A glutamate set in a helix, among largely hydrophobic and aromatic neighbours, distinguished the site on the target, a sporulation initiation factor Spo0A C-terminal domain-containing protein from Bacillota.

Target sequence: MNKKKIYRKVAKEYGVSVQEVKQEMQAALDYSYRNTPDDGVTGAWQNKVPRKGEAPTPDELLRYACGELAVSDKKTR

Starting antibody Fv: VH: QVQLQQSGAELARPGASVKLSCKASGYTFTKGTIQWLKQRPGQGLEWIGAINPKNGFTKFTQKFKDKATLTADKSSTTAYMQLSSLASEDSAVYYCARYSLSDSRLDYWGQGTTLTVSS VL: QAVVTQESALTTSPGETVTLTCRSSTGAGFFGYVANWVQEKPDHLFTGLIGGNGNRIPGVPARFSGSLIGDKAALIITGAQTEDEAIYFCALTFLLDAVFGGGTKLTVL

Modelled complex:
């Protein structure tokens, strides 16, 4: 899945720029990773997403999610 | 000092239309969106839709897409909501609120406009 | 068709810490959507409290904070005051799109 096509599709659907889409997604990611609940599940899930900073960028998340979908498709046979 | 000043109370008859206004000041009008909400007595807030004043783009809930029309005038920094084919269930207080795209927050609200639809 | 659920009412006392929660059928804080918290005081006075990045909106008292608890967004009032008696709405937003919860009536006795 081409990440640039995803951003453009969302930007068109919501009448905003690609930069505004990425900014909104980054705010949600920053909030989620900054406030990990102590439930033993969420933190483990978050740690699976490769990232350079405290929270992943939208590009990093989409790259991971696209990889997981490919693995899931193989398993659902 | 961001301010959203809404138009005054409206009294309308069934089948009529009304146009409510929301005058924005204290910020760059094209850098935020205007959200519109409905509150009937004893009920929570119901989201109607939003407009991006920069380009006129709108989104609505399915319930309101044939009921409400949203416009924005950049020169007067005013957003408008027209409600058509009024019925008794349209009696409510209607709010406008700003969503700041740059800060990702729903921060400033108008004072509300009361609409009464009666025979 | 996301549904946002909040407690209908909570009661606290001055000085106590109270937590209000907000959960969607698709999970709060999930991919792209952000939680906003809004206060309604008597006579239809609406004020934003917490933005989508979890931070206080400028001018909001420091006793208000945003957090996550499991799959829920949370508004925490640390050291509640009598003037905090109000209705608190959670809104899950993504750009122009929004879904509001039913609101929580907070009573401070």
């Amino acid at each position: 899945m081409n990440k640039k096509k995803i951003y453009r599709k969302v930007a068109k659907e919501y009448g905003v720029s690609v930069q505004e889409v990425k900014q909104e997604m980054q705010a949600a990611l920053d909030y989620s990773y900054r406030n990990t609940p102590d439930d033993g599940v969420t933190g483990a899930w978050q740690n699976k997403v490769p990232r350079k900073g405290e929270a992943p960028t939208p590009d990093e998340l989409l790259r991971y999610a696209c990889g997981e979908l490919a693995v899931s498709d193989k398993k659902t046979r | 000092q961001v301010q959203l000043q809404q138009s005054g109370a409206e009294l309308a008859r069934p089948g009529a239309s009304v146009k409510l206004s929301c005058k924005a000041s204290g910020y760059t009008f094209t850098k935020g969106t205007i959200q519109w909400l409905k509150q009937r007595p004893g009920q929570g807030l119901e989201w109607i839709g939003a407009i991006n004043p920069k380009n006129g783009f709108t989104k609505f809930t399915q319930k309101f897409k044939d009921k409400a029309t949203l416009t924005a005038d950049k020169s007067s920094t005013t957003a408008y909501m027209q409600l058509s084919s009024l019925a008794s269930e349209d009696s409510a207080v209607y709010y406008c609120a700003r969503y700041s795209l740059s800060d990702s927050r729903l921060d400033y609200w108008g004072q509300g406009t009361t609409l009464t639809v009666s025979s | 068709q996301a549904v946002v659920t909040q407690e209908s009412a909570l009661t606290t006392s001055p000085g106590e810490t109270v937590t209000l929660t907000c959960r969607s059928s698709t999970g709060a804080g999930f991919f792209g959507y952000v939680a906003n918290w809004v206060q309604e005081k008597p006579d239809h006075l609406f004020t934003g409290l917490i933005g989508g990045n979890g931070n206080r909106i400028p001018g909001v008292p420091a006793r208000f904070s945003g957090s996550l608890i499991g799959d829920k967004a949370a508004l925490i009032i640390t050291g509640a005051q009598t003037e905090d008696e109000a209705i608190y709405f959670c809104a899950l937003t993504f750009l122009l799109d929004a879904v509001f919860g039913g609101g929580t009536k907070l009573t401070v006795l």

Antibody residues carry the prefix H: (heavy) or L: (light) and are numbered sequentially along each chain; target residues have no prefix. Initially the glutamate, E24, lay against CDR-H3 and CDR-L3, with CDR-H2 near G15 and the light-chain framework beside Y31. Each design was made from, and compared with, the best so far, termed the template. All structures and binding outcomes were predictions, untested by experiment.

## Design 1: L:32

Mutating G to F at position L:32 in CDR-L1 improved predicted binding, giving a new template. Glycine had only grazed A28, whereas phenylalanine rested against M25, A28 and L29. Covering this hydrophobic patch probably outweighed the loss of contact between L:F31 and M25.

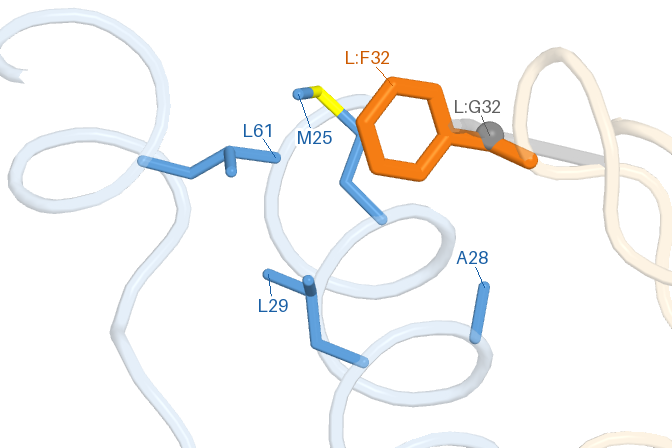
G (gray) to F (orange) at position L:32, with target residues M25, A28, L29 and L61 in blue. Here and below, any dashes link polar atoms that lie close in one sampled model; only those that persist from model to model count as bonds in the text.

## Design 2: L:54

With G to L at position L:54 in CDR-L2, predicted affinity was lower. Glycine had brushed Y31 and R34. Leucine met Y31 more fully, but neighbouring L:N53 lost its backbone hydrogen bond to R34, suggesting that the added bulk shifted the loop.

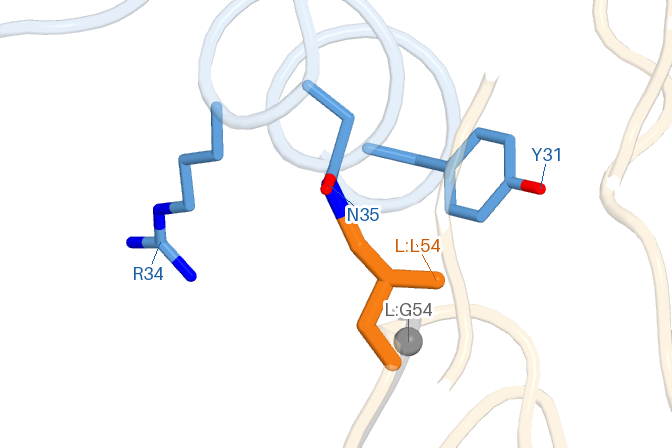
G to L at position L:54, with Y31, R34 and N35.

## Design 3: H:104

S to D at position H:104 in CDR-H3 greatly reduced predicted binding. Serine had hydrogen-bonded to E24, and the mutant could not be placed reliably on the target. Aspartate presumably brought a repelling negative charge to the glutamate.

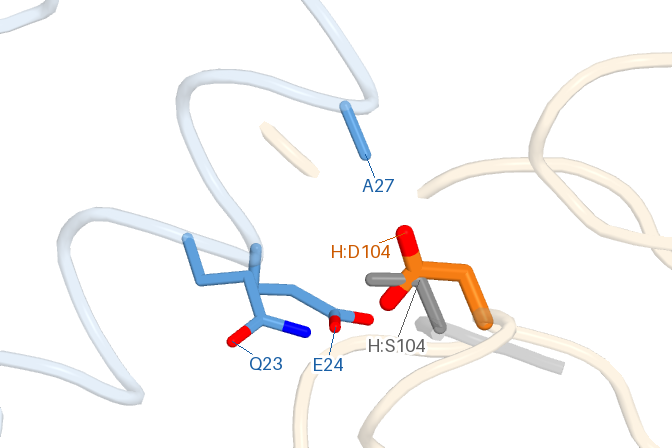
S to D at position H:104, with Q23, E24 and A27.

## Design 4: H:99

Changing Y to I at position H:99 in CDR-H3 gave a far poorer predicted binder. Tyrosine had both leaned against E24 and hydrogen-bonded to it. Isoleucine lacks that reach and the hydroxyl, which may explain why no convincing complex emerged.

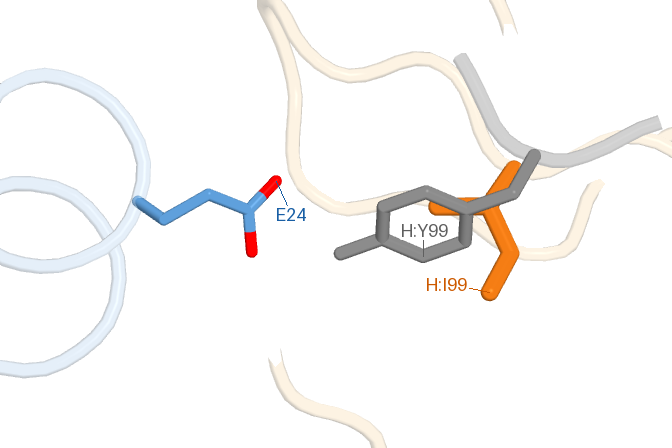
Y to I at position H:99, with E24.

## Design 5: H:102 and L:94

Predicted binding was essentially unchanged by S to D at position H:102 with F to W at position L:94, so the template stood. Aspartate, like serine, only skimmed Q23. In CDR-L3, tryptophan kept the contacts with V10, Y14 and E24 and added M25, while L:N55 gained a hydrogen bond to R34. These additions brought no evident net benefit.

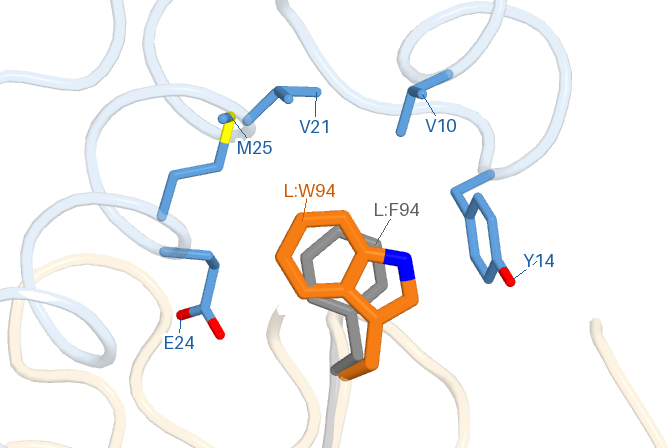
F to W at position L:94, with V10, Y14, E24 and M25.

## Design 6: L:53

The predicted effect of N to T at position L:53 in CDR-L2 was negative. Asparagine had contacted A27 and made a backbone hydrogen bond to R34. Threonine lay against Y31 instead, apparently a poor exchange in this template.

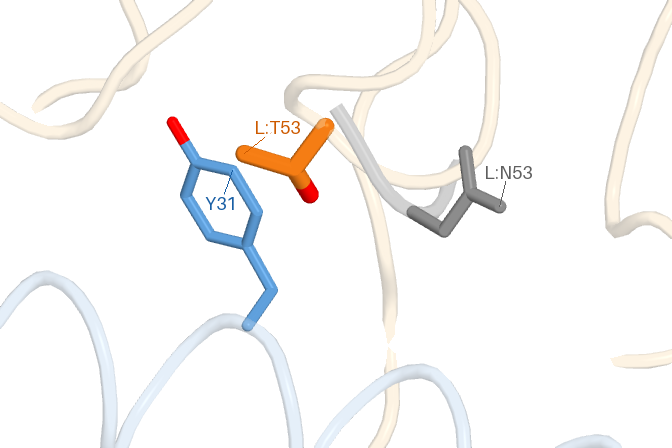
N to T at position L:53 beside Y31, with the old binder overlaid on the new pose.

## Design 7: H:99, L:34 and L:52

A design combining Y to R at position H:99, V to L at position L:34 and G to P at position L:52 was predicted to bind much more weakly. Tyrosine had engaged E24 and valine A28, while glycine had lightly touched A27 and Y31. No reliable binding mode remained. Proline may have strained CDR-L2, but the effects could not be separated.

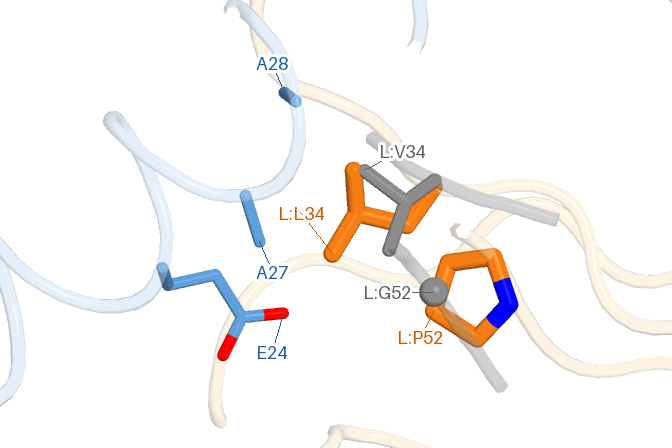
V to L at position L:34 and G to P at position L:52, with E24, A27 and A28.

## Design 8: H:101, L:53 and L:94

After L to M at position H:101, N to H at position L:53 and F to I at position L:94, predicted affinity was far lower. Leucine had contacted E20, asparagine A27 and R34, and phenylalanine V10, Y14 and E24. With three loops altered and no credible complex, no single mutation could be blamed.

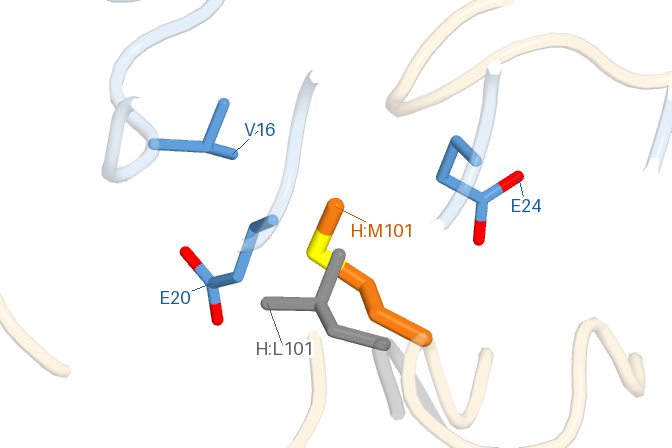
L to M at position H:101, with V16, E20 and E24.

## Design 9: H:99, H:104 and L:34

Together, Y to R at position H:99, S to T at position H:104 and V to I at position L:34 reduced predicted binding. Arginine formed a salt bridge with E24, isoleucine reached E24 as well as A28, and L:D97 engaged Y14. Threonine, however, touched E24 without serine's hydrogen bond. The gains may not have compensated for losing the original hydroxyl bonds to E24.

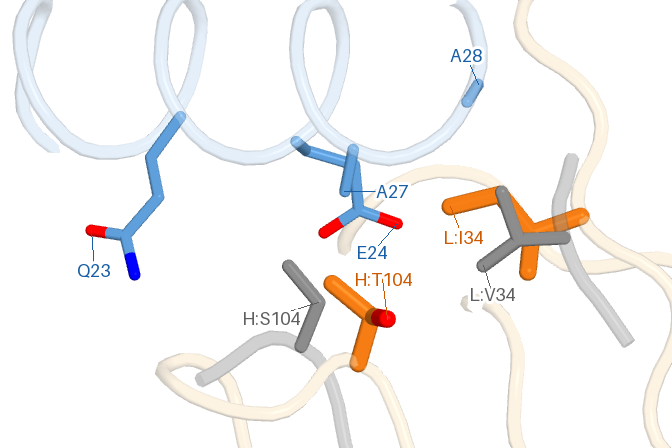
V to I at position L:34 and S to T at position H:104, with Q23, E24, A27 and A28.

## Design 10: L:95

L to F at position L:95 in CDR-L3 had a strongly negative predicted effect. Leucine had nestled among Y14, V16, V21 and E24, with a backbone hydrogen bond to E24. The mutant found no dependable placement, perhaps because a rigid ring did not fit this recess.

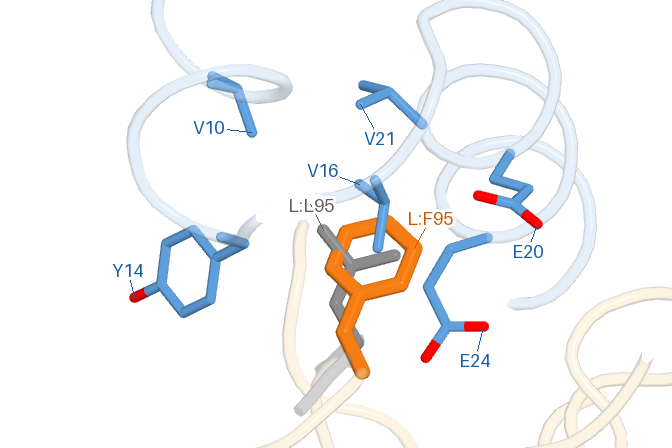
L to F at position L:95, with Y14, V16, V21 and E24.

## Design 11: H:102, L:32 and L:95

Combining S to K at position H:102, F to Y at position L:32 and L to F at position L:95 produced a much poorer predicted binder. The complex was too uncertain to judge lysine near Q23 or tyrosine at the M25 patch. The L:95 mutation, already damaging alone, could have accounted for the result.

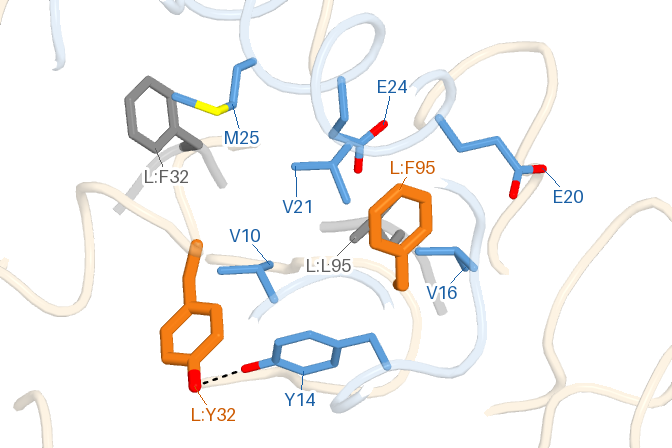
L to F at position L:95 and F to Y at position L:32, with Y14, V21, E24 and M25.

## Design 12: L:95

Predicted binding was sharply reduced by L to H at position L:95. No trustworthy arrangement replaced leucine's contacts with Y14, V16, V21 and E24. As both polar and nonpolar rings had fared badly, the recess seemed to favor leucine's branched aliphatic shape.

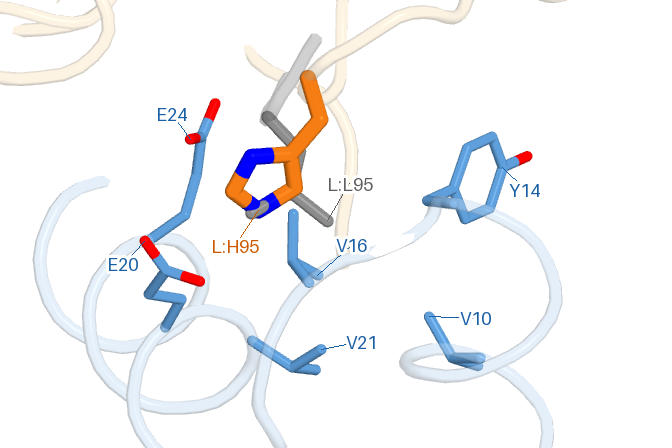
L to H at position L:95, with Y14, V16, V21 and E24.

## Design 13: H:52

N to R at position H:52 in CDR-H2 left predicted affinity about the same and was not retained. Arginine preserved the hydrogen bond to the G15 backbone, reached V16 and formed a salt bridge with E20. However, H:L101 lost contact with E20 and L:L95 with V21, plausibly cancelling the gain.

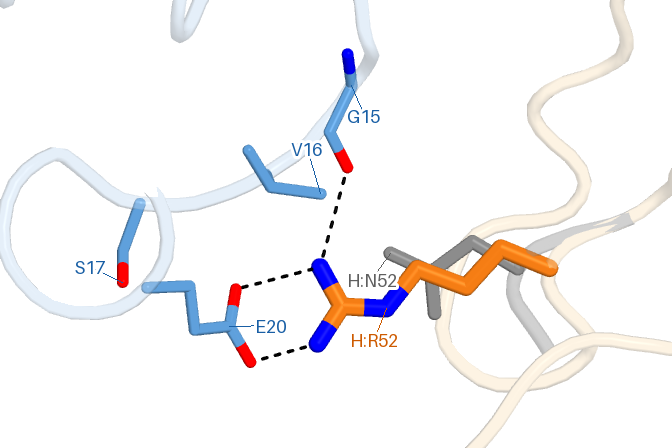
N to R at position H:52, with G15, V16, S17 and E20.

## Design 14: L:33 and L:35

With Y to Q at position L:33 and A to I at position L:35, both in CDR-L1, the design was predicted to bind more tightly and became the template. Glutamine grazed A28, whereas tyrosine had grazed Y14; isoleucine just reached Y31, whereas alanine had made no steady contact. The benefit may have been indirect, since L:V34 now met A27, L:D97 met Y14 and L:N55 hydrogen-bonded to R34.

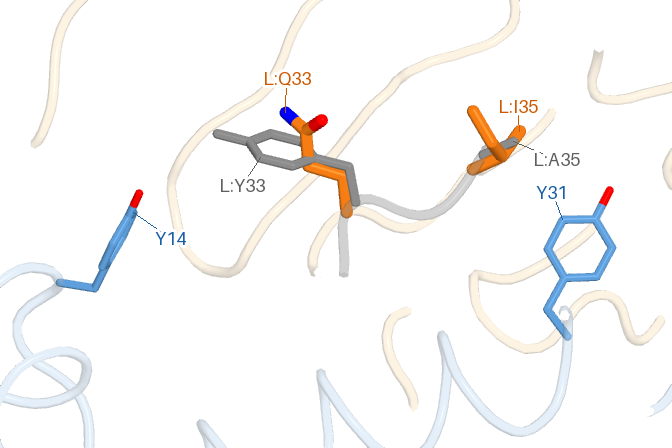
Y to Q at position L:33 and A to I at position L:35, with Y14 and Y31.

## Design 15: H:59, H:102 and L:53

K to R at position H:59, S to A at position H:102 and N to T at position L:53 gave higher predicted affinity and were retained. Arginine kept lysine's contact with Y14 and added a hydrogen bond to the E13 backbone. Alanine made a backbone hydrogen bond to Q23, which serine had only skimmed. Threonine touched D30 as well as A27, and L:I35 settled against Y31, although L:V34 lost A27 and L:N55 lost its bond to R34. Threonine had been unfavorable alone, so either its new surroundings suited it or the other mutations outweighed its cost.

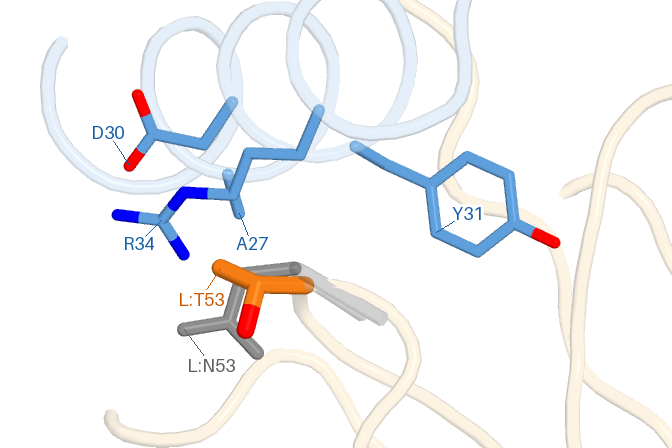
N to T at position L:53, with A27, D30, Y31 and R34.

## Preferences of the site

Design 15, which also carried the mutations of designs 1 and 14, was the best overall. It was a far better predicted binder than the starting antibody, with a moderately confident interface.

Final sequence: VH: QVQLQQSGAELARPGASVKLSCKASGYTFTKGTIQWLKQRPGQGLEWIGAINPKNGFTRFTQKFKDKATLTADKSSTTAYMQLSSLASEDSAVYYCARYSLADSRLDYWGQGTTLTVSS VL: QAVVTQESALTTSPGETVTLTCRSSTGAGFFFQVINWVQEKPDHLFTGLIGGTGNRIPGVPARFSGSLIGDKAALIITGAQTEDEAIYFCALTFLLDAVFGGGTKLTVL

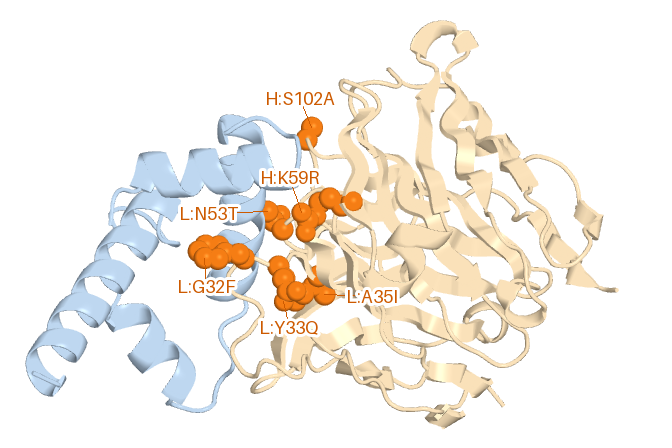
The final complex, with the target pale blue, the binder pale orange and side chains differing from the start as orange spheres.

The predictions favored hydroxyl donors to E24 from H:Y99 and H:S104, leucine in the recess at L:95, an aromatic ring at L:94 against V10 and Y14, and phenylalanine at L:32 over M25. Around this core, the best model bonded to the target backbone through H:N52, H:N55 and H:R59, and set the aliphatic L:I35 and L:L68 against Y31. Support for L:Q33 with L:I35, and for H:R59 with H:A102 and L:T53, came only in those combinations.

The predictions disfavored an acid at H:104, isoleucine at H:99, rings at L:95 and leucine in place of glycine at L:54. New salt bridges brought no predicted advantage in designs that also gave up existing contacts.